Minibinder substitutions against a Vagococcus DUF2922 domain-containing protein

Target, a DUF2922 domain-containing protein from Vagococcus (possibly one domain of it): MYESISKKLQLIFVNGAGSSNTISPRLFREELTSPEVQSWMDRFCELGLFYSTDKQMPLYTEKKAARIVETKTTEIFNVSKDGDSPELG

Starting design, a 92-residue minibinder: SRKFKEELAKEISEKVKKGELSADDVLNEIIGAIAYKYMKDYFKDKPNYSLKKAIKKFGFKKPSKSYVKNDSKALEKLKKLIEIIEELIKIN

Computed backbone of the complex, before any changes:
């Protein structure tokens, strides 16, 4: 029996059209606090570096939310993975 | 570290200007370069350690289609972006 837990950080912004745009870094510090993440997102927005090619609008105008999504996978059996367990490459 | 940020920001700016690096890939280029430089002990026993592999492993999932605003402050903004990304991934 094999169990795994994966974590994904989602940084959710509002774009110039009022819709959501999300970036998801695969590498991030383990103990991020709300004030740290909020400050990070505000500074990212202040850069004003990124615009939509299609709509000529900023992609990251203000922060909306940040979350960590954990996925627990319990594998009961897998004939192809006998002896191999890493979920990473 | 200040020299690394300046050199990386200049390299990215020039590649974007020459069309050799799409704006969509800027975030991934930065985080891959940081990971490649600072996590070599993590990679030292892995075959095929490279910048390309670091980008695949640690890059951002799927940034939206974008372009980098080309203005007189673009290089300074790229340096700040590198600093911000370093703060996100600097883990003890």
């Amino acid at each position: 029996m094999y169990e795994s837990i994966s974590k994904k950080l989602q940084l959710i912004f509002v774009n110039g059209a009022g819709s959501s745009n999300t970036i998801s870094p695969r590498l991030f510090r383990e103990e991020l606090t709300s004030p740290e993440v909020q400050s990070w997102m505000d500074r990212f927005c202040e850069l004003g570096l990124f615009y939509s090619t299609d709509k000529q609008m900023p992609l990251y105008t203000e922060k909306k939310a940040a979350r960590i999504v954990e996925t627990k996978t319990t594998e009961i059996f897998n004939v192809s993975k006998d002896g191999d367990s890493p979920e990473l490459g | 570290s200040r020299k690394f940020k300046e050199e990386l920001a200049k390299e990215i700016s020039e590649k974007v200007k020459k069309g050799e690096l799409s704006a969509d890939d800027v975030l991934n280029e930065i985080i891959g370069a940081i990971a490649y430089k600072y996590m070599k002990d993590y990679f030292k026993d892995k075959p095929n350690y490279s910048l390309k592999k670091a980008i695949k492993k640690f890059g951002f999932k799927k940034p939206s289609k974008s372009y980098v605003k080309n203005d007189s402050k673009a290089l300074e903004k790229l340096k700040k972006l590198i600093e911000i990304i370093e703060e996100l991934i600097k883990i003890n």

The site combined a largely hydrophobic target helix face (W40, R43, F44, L47), a strand edge around target F50 and Y51, and a target loop running from S24 to R29. In the starting design, binder helix 4 lay against the helix face and reached the loop, while binder strand 1 paired with the strand edge. All structures and binding effects described here were computed, and none was measured. Residues belong to the binder unless marked as the target's.

Variant 1. Y67I/L81F replaced a strand 1 tyrosine, which shared a backbone hydrogen bond with target Y51 and lay along target Y51, S52 and T53, and a helix 4 leucine seated among target F44, L47, L49 and F50. This binder was predicted to underperform the starting design by a wide margin. F81 kept the leucine's neighbours, but I67 lost the backbone bond and only grazed the strand. Weaker strand pairing or crowding by the new ring could have been responsible.

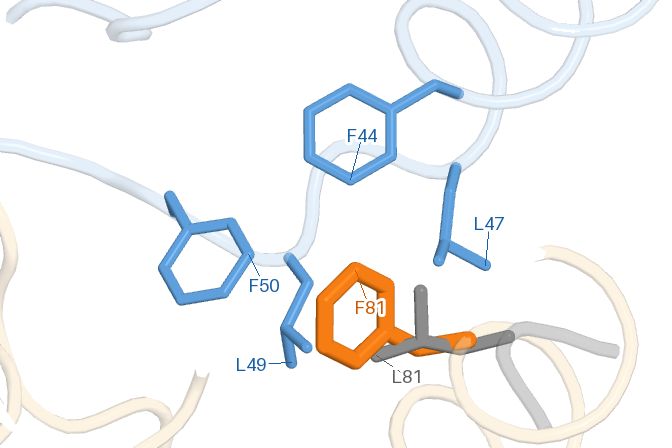
L81F among target F44, L47, L49 and F50, with the old side chain in gray, the new one in orange and target residues in blue. These views use one predicted model apiece and draw its polar contacts as dashes; the text follows the consensus of the predictions, so the two can differ.

Variant 2. K65I changed a loop lysine just before strand 1 that had only brushed target residues Y51 to D54. Following the substitution, the modelled complex was much less stable than the starting one. I65 settled against target F50, while the backbone bonds from Y67 to target Y51 and from G59 to target R26 disappeared. The hydrophobic side chain may have drawn the loop out of position, trading hydrogen bonds for nonpolar contact.

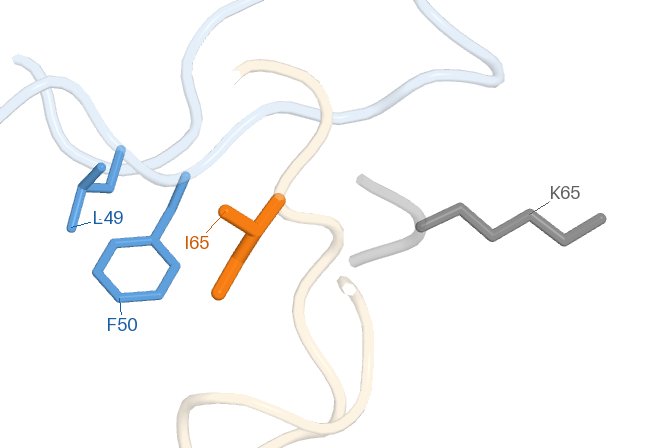
K65I near target L49 and F50, with the old binder laid onto the new pose.

Variant 3. I85F enlarged a helix 4 residue that had scarcely reached target W40. It was predicted to bind more tightly than the starting design and became the best design so far. The phenylalanine rested against target W40, I31 met target P25, and F58 gained a backbone bond to target R26, although F60 and L88 left target P25. The ring probably filled space beside the tryptophan that isoleucine had left open.

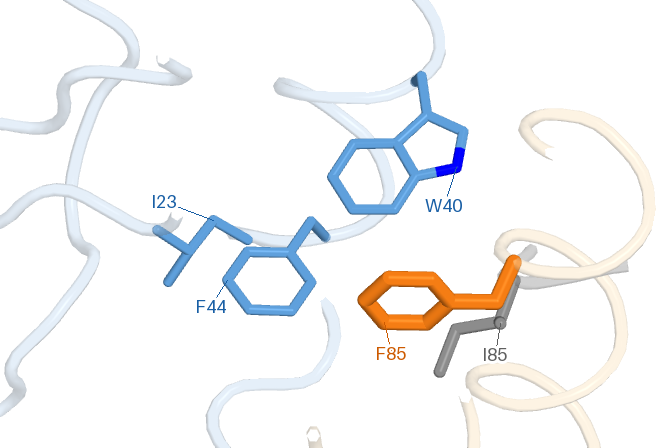
I85F beside target I23, W40 and F44.

Variant 4. K56E/F85G/L88Q altered a helix 3 lysine with no lasting target contact, the ring against target W40, and a helix 4 leucine nestled among target L9, L32 and W40. Predicted binding worsened sharply against the best design so far. E56 made a backbone hydrogen bond to target R26, but G85 lost hold of the target, and Q88 kept only target W40 and its backbone bond to target R29. Stripping hydrophobic bulk from around the tryptophan was the likely cost.

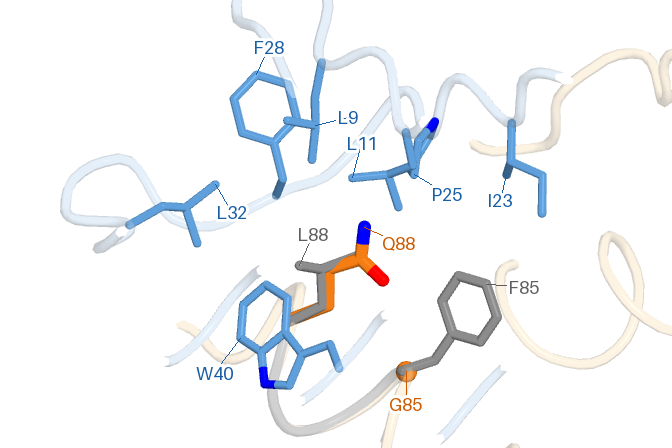
L88Q and F85G with target L9, P25, F28, L32 and W40.

Variant 5. Y67N/K90E replaced the strand tyrosine, by now also hydrogen-bonded to target Q56, and a loop lysine at the fringe of target R29. The resulting binder was expected to underperform the best design so far. N67 preserved the strand pairing and hydrogen-bonded to target T53, but let go of target S52 and Q56. E90 lay against target R29 without forming a salt bridge. Reduced coverage of the strand may have contributed, though the contacts gave no clear explanation.

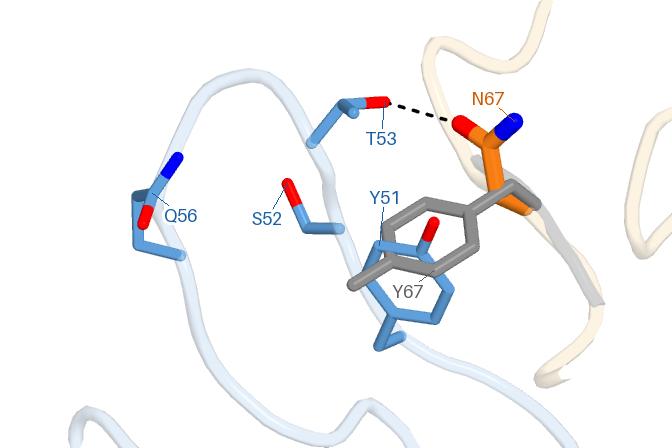
Y67N alongside target Y51, S52, T53 and Q56.

Variant 6. I31A/E87I/L88S changed a helix 2 isoleucine resting on target P25, a helix 4 glutamate salt-bridged to target R43, and the leucine among target L9, L32 and W40. The computed complex was far less stable than that of the best design so far. A31 no longer reached the proline, and I87 could not form the salt bridge. S88 hydrogen-bonded to target W40 but lost both target leucines and the backbone bond to target R29. Any of these losses could have mattered.

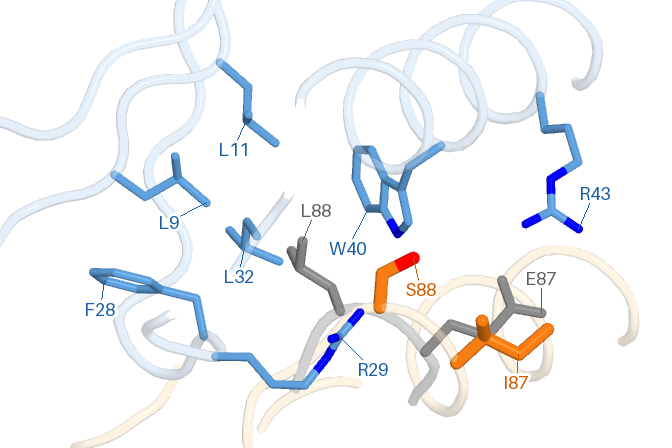
L88S and E87I with target L9, R29, L32, W40 and R43.

Variant 7. L78V/L88E exchanged two helix 4 leucines, the first only skimming target L49 and the second filling the pocket of target L9, L32 and W40. The prediction was for much looser binding than with the best design so far. The binder could not be placed reliably on the target, so no new contacts could be read. A carboxylate is costly to bury among nonpolar side chains, which made L88E the likelier cause.

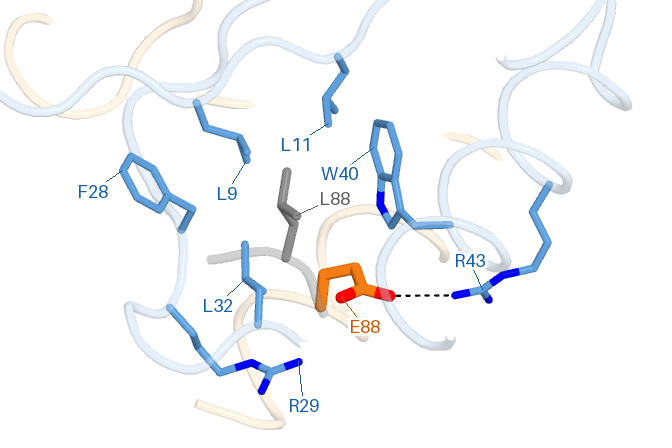
L88E with target L9, L11, F28, L32 and W40.

Variant 8. F60G/V68I removed a loop ring lying on target I23 and S24 and lengthened a strand 1 valine touching target F50. Predicted binding improved, and both substitutions joined I85F in the best design so far. I68 stayed on target F50 and G60 made little contact, but L27 now reached target I23, K61 target T22, and P63 target L59. Glycine may have let the loop settle closer, or isoleucine may have fitted better; the two effects were not separated.

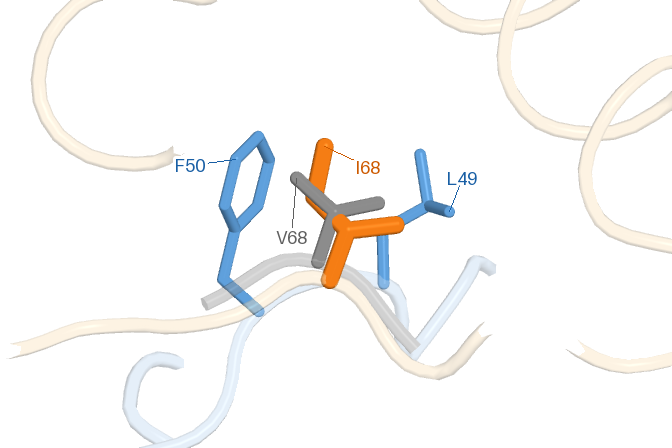
V68I next to target L49 and F50.

Variant 9. A35I/L88M/I89L involved a helix 2 alanine at the edge of target L27, the pocket leucine, and a helix 4 isoleucine lying on target L27. This binder fell far short of the best design so far in predicted binding. I35 reached target L27, L89 moved to target P25 and F28, and M88 exchanged target L32 for target L11. The backbone bond from F58 to target R26 was lost. All three residues remained hydrophobic, which suggested that shape also mattered around this target loop.

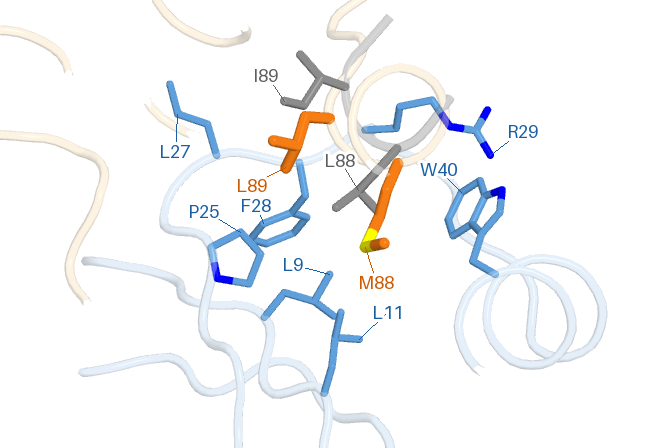
L88M and I89L among target L9, L11, P25, L27, F28 and W40.

Variant 10. S66G/F85I changed a strand 1 serine in glancing contact with target Y51, S52, T53 and L59, and returned the ring on target W40 to isoleucine. The modelled complex was much less stable than with the best design so far. I85 again hardly reached the tryptophan, and K65 lost its backbone pairing with target T53. This agreed with the benefit of I85F alone, although a flexible glycine may also have loosened the strand.

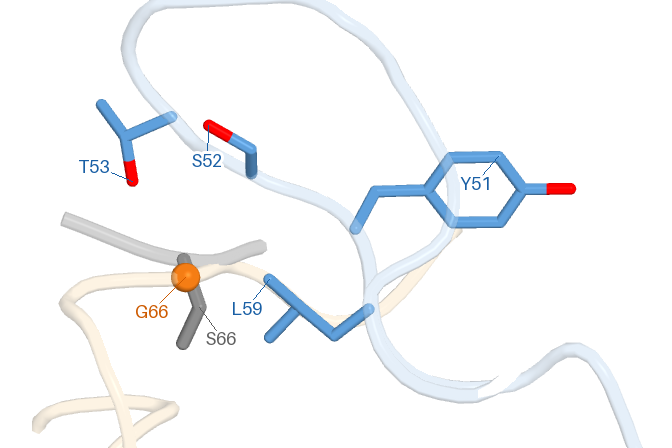
S66G near target Y51, S52, T53 and L59.

Variant 11. L27V/P63S/I84L altered a helix 2 leucine touching target I23, F44 and F50, a loop proline on target L59, and a helix 4 isoleucine against target W40, R43 and F44. Its predicted binding was about the same as that of the best design so far, which was retained. V27 kept only target F50, S63 hydrogen-bonded to target Y60, and L84 reproduced the isoleucine's contacts. Gains and losses may have cancelled, or each may have been small.

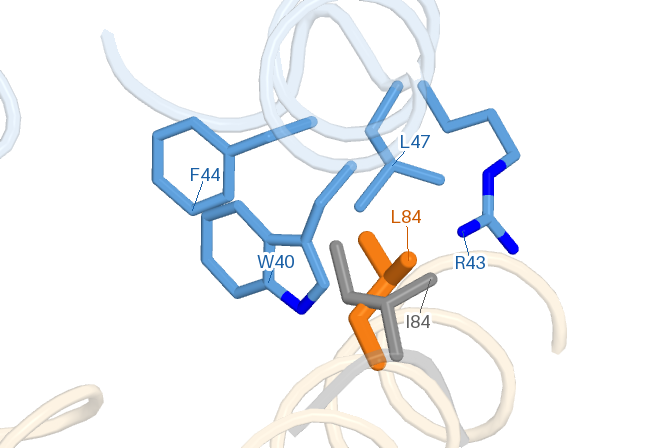
I84L against target W40, R43, F44 and L47.

Variant 12. I89K put a charge at the end of helix 4, where isoleucine had rested on target L27. Computed binding worsened greatly relative to the best design so far. The lysine still touched target L27, but K61 left target T22, L81 left target L49, and K65 lost a backbone bond to target T53. The position seemed to suit a compact nonpolar side chain, with a long charged one perhaps shifting the wider interface.

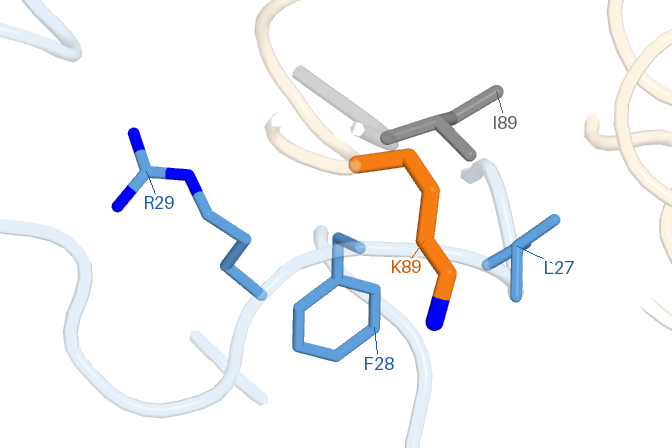
I89K beside target L27, F28 and R29.

Variant 13. F85R/L88F replaced the ring on target W40 and the neighbouring leucine among target L9, L32 and W40. The binder carrying this pair was predicted to underperform the best design so far severely. No dependable arrangement of the complex emerged. Arginine may have brought charge into a nonpolar patch, and phenylalanine may have been too large for the leucine's pocket.

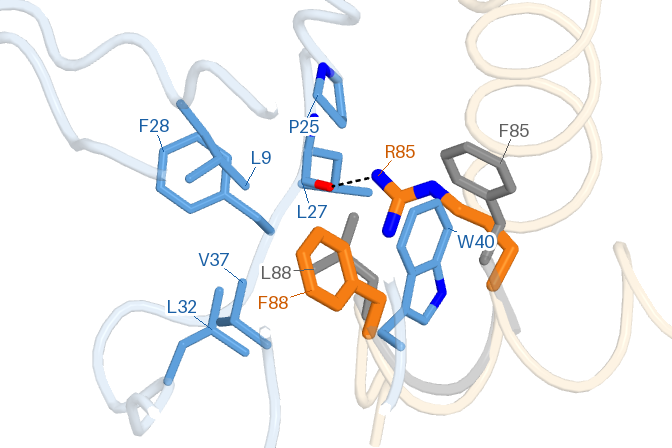
L88F and F85R with target L9, P25, F28, L32, V37 and W40.

Variant 14. V26T/I31L/E87N changed two helix 2 residues, lying on target F50 and P25 respectively, and the glutamate paired with target R43. Afterwards the predicted complex was far less stable than that of the best design so far. T26 and L31 kept their partners. N87 retained a backbone bond to target R29 and touched target W40, but the salt bridge was gone, as in variant 6. That loss was a plausible cause, as was placing a hydroxyl against target F50.

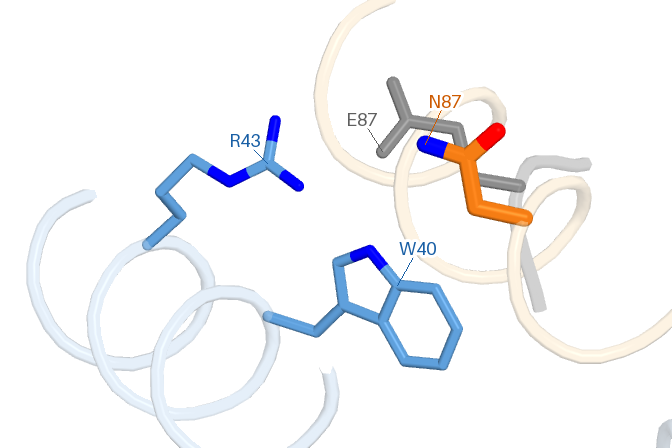
E87N near target W40 and R43.

Variant 15. Y67F/L78M/I84L removed the hydroxyl from the tyrosine bonded to target Q56, exchanged the leucine skimming target L49, and reshaped the isoleucine on target W40, R43 and F44. The variant was predicted to bind more tightly and became the best design so far. F67 kept the strand pairing and packing without the bond to target Q56, M78 remained peripheral, and L84 also reached target L47. Fuller coverage of the helix face may have helped, but I84L had also been part of the neutral variant 11, and no substitution could be credited alone.

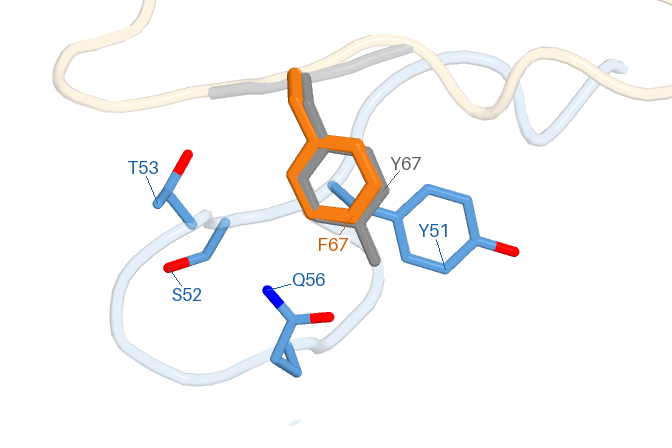
Y67F alongside target Y51, S52, T53 and Q56.

Variant 16. I68V/L81Y shortened the strand residue on target F50 and replaced the leucine among target F44, L47, L49 and F50. Modelled binding worsened compared with the best design so far. V68 touched target L49 and F50, while Y81 kept the leucine's neighbours and added hydrogen bonds to the backbone of target G48 and L49. However, K61 lost its hold on target T22 and S24. The larger ring may have nudged the binder aside, though the return to valine could also have contributed.

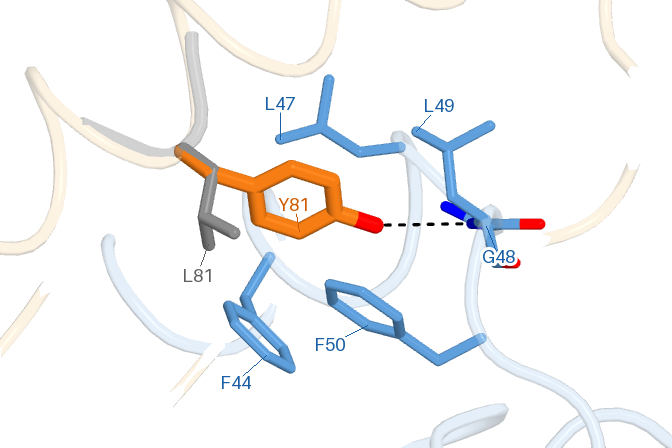
L81Y among target F44, L47, G48, L49 and F50.

Variant 17. K61R/I68R/L81Y changed the loop lysine contacting target T22 and S24, the isoleucine on target F50, and the same helix 4 leucine. This binder was expected to perform far below the best design so far. R61 had no persistent contact, R68 moved from target F50 to target L49 and Y51, and F67 lost much of its packing along the strand. Y81 again bonded to the backbone of target L49. The larger drop than in variant 16 pointed to one or both arginines as an added burden.

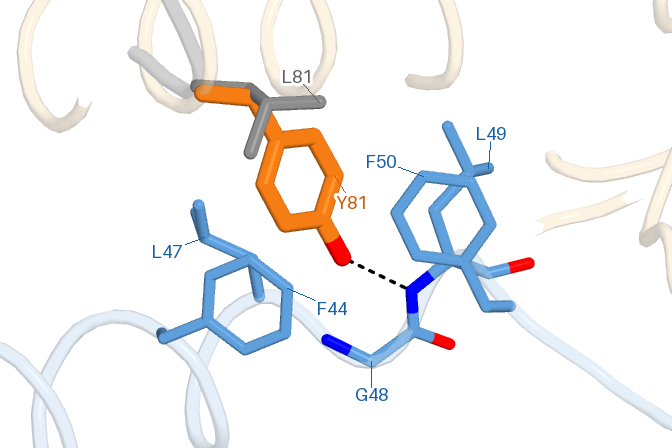
L81Y with target F44, L47, G48, L49 and F50 around it.

Variant 18. F67K/K90L/I91D replaced the ring along the target strand, a loop lysine with a backbone bond to target R29, and a loop isoleucine touching target R29 and E31. The computed complex was about as stable as before, and the best design so far stayed unchanged. K67 kept the backbone bond to target Y51 and touched target T53, while L90 and D91 only grazed target R29. Backbone pairing therefore seemed more important than a ring at position 67, and the tail contacts appeared dispensable.

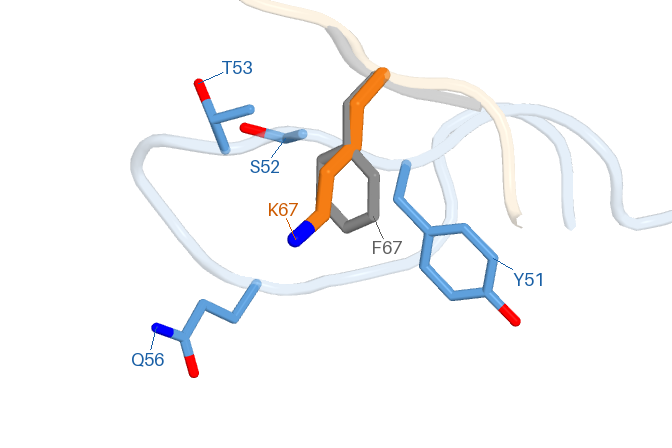
F67K alongside target Y51, S52, T53 and Q56.

The best design overall was variant 15, which carried F60G/Y67F/V68I/L78M/I84L/I85F and was predicted to bind far better than the starting design.

Final design: SRKFKEELAKEISEKVKKGELSADDVLNEIIGAIAYKYMKDYFKDKPNYSLKKAIKKFGGKKPSKSFIKNDSKALEKMKKLIELFEELIKIN

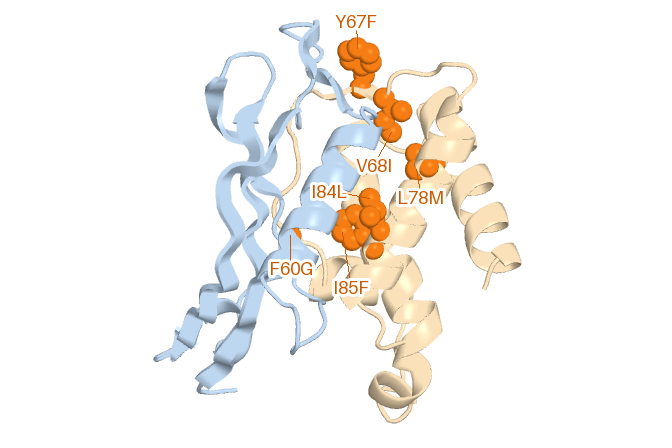
The whole final complex, with the target in pale blue, the binder in pale orange and the side chains that differ from the start as orange spheres.

The predictions favored a closely fitted hydrophobic face on binder helix 4. The clearest evidence, from single substitutions, supported phenylalanine at 85 against target W40 and isoleucine over lysine at 89 against target L27. Leucine was favored at 88, among target L9, L32 and W40, and at 81, among target F44, L47, L49 and F50. Every variant that replaced L88, put a ring at 81 or removed the E87 salt bridge to target R43 fared worse, although each carried other substitutions too. Position 84 accepted either leucine or isoleucine.

Along the strand edge, the predictions favored an intact backbone bond from position 67 to target Y51, with some freedom in the side chain, and a branched nonpolar residue at 68 on target F50. Glycine at 60 was compatible with improved predicted binding, and positions 90 and 91 tolerated change. The things to avoid were charged or polar residues in the hydrophobic contacts at 68, 85, 88 and 89, isoleucine at 65, and new side-chain contacts gained at the expense of backbone bonds to the target's strand and loop.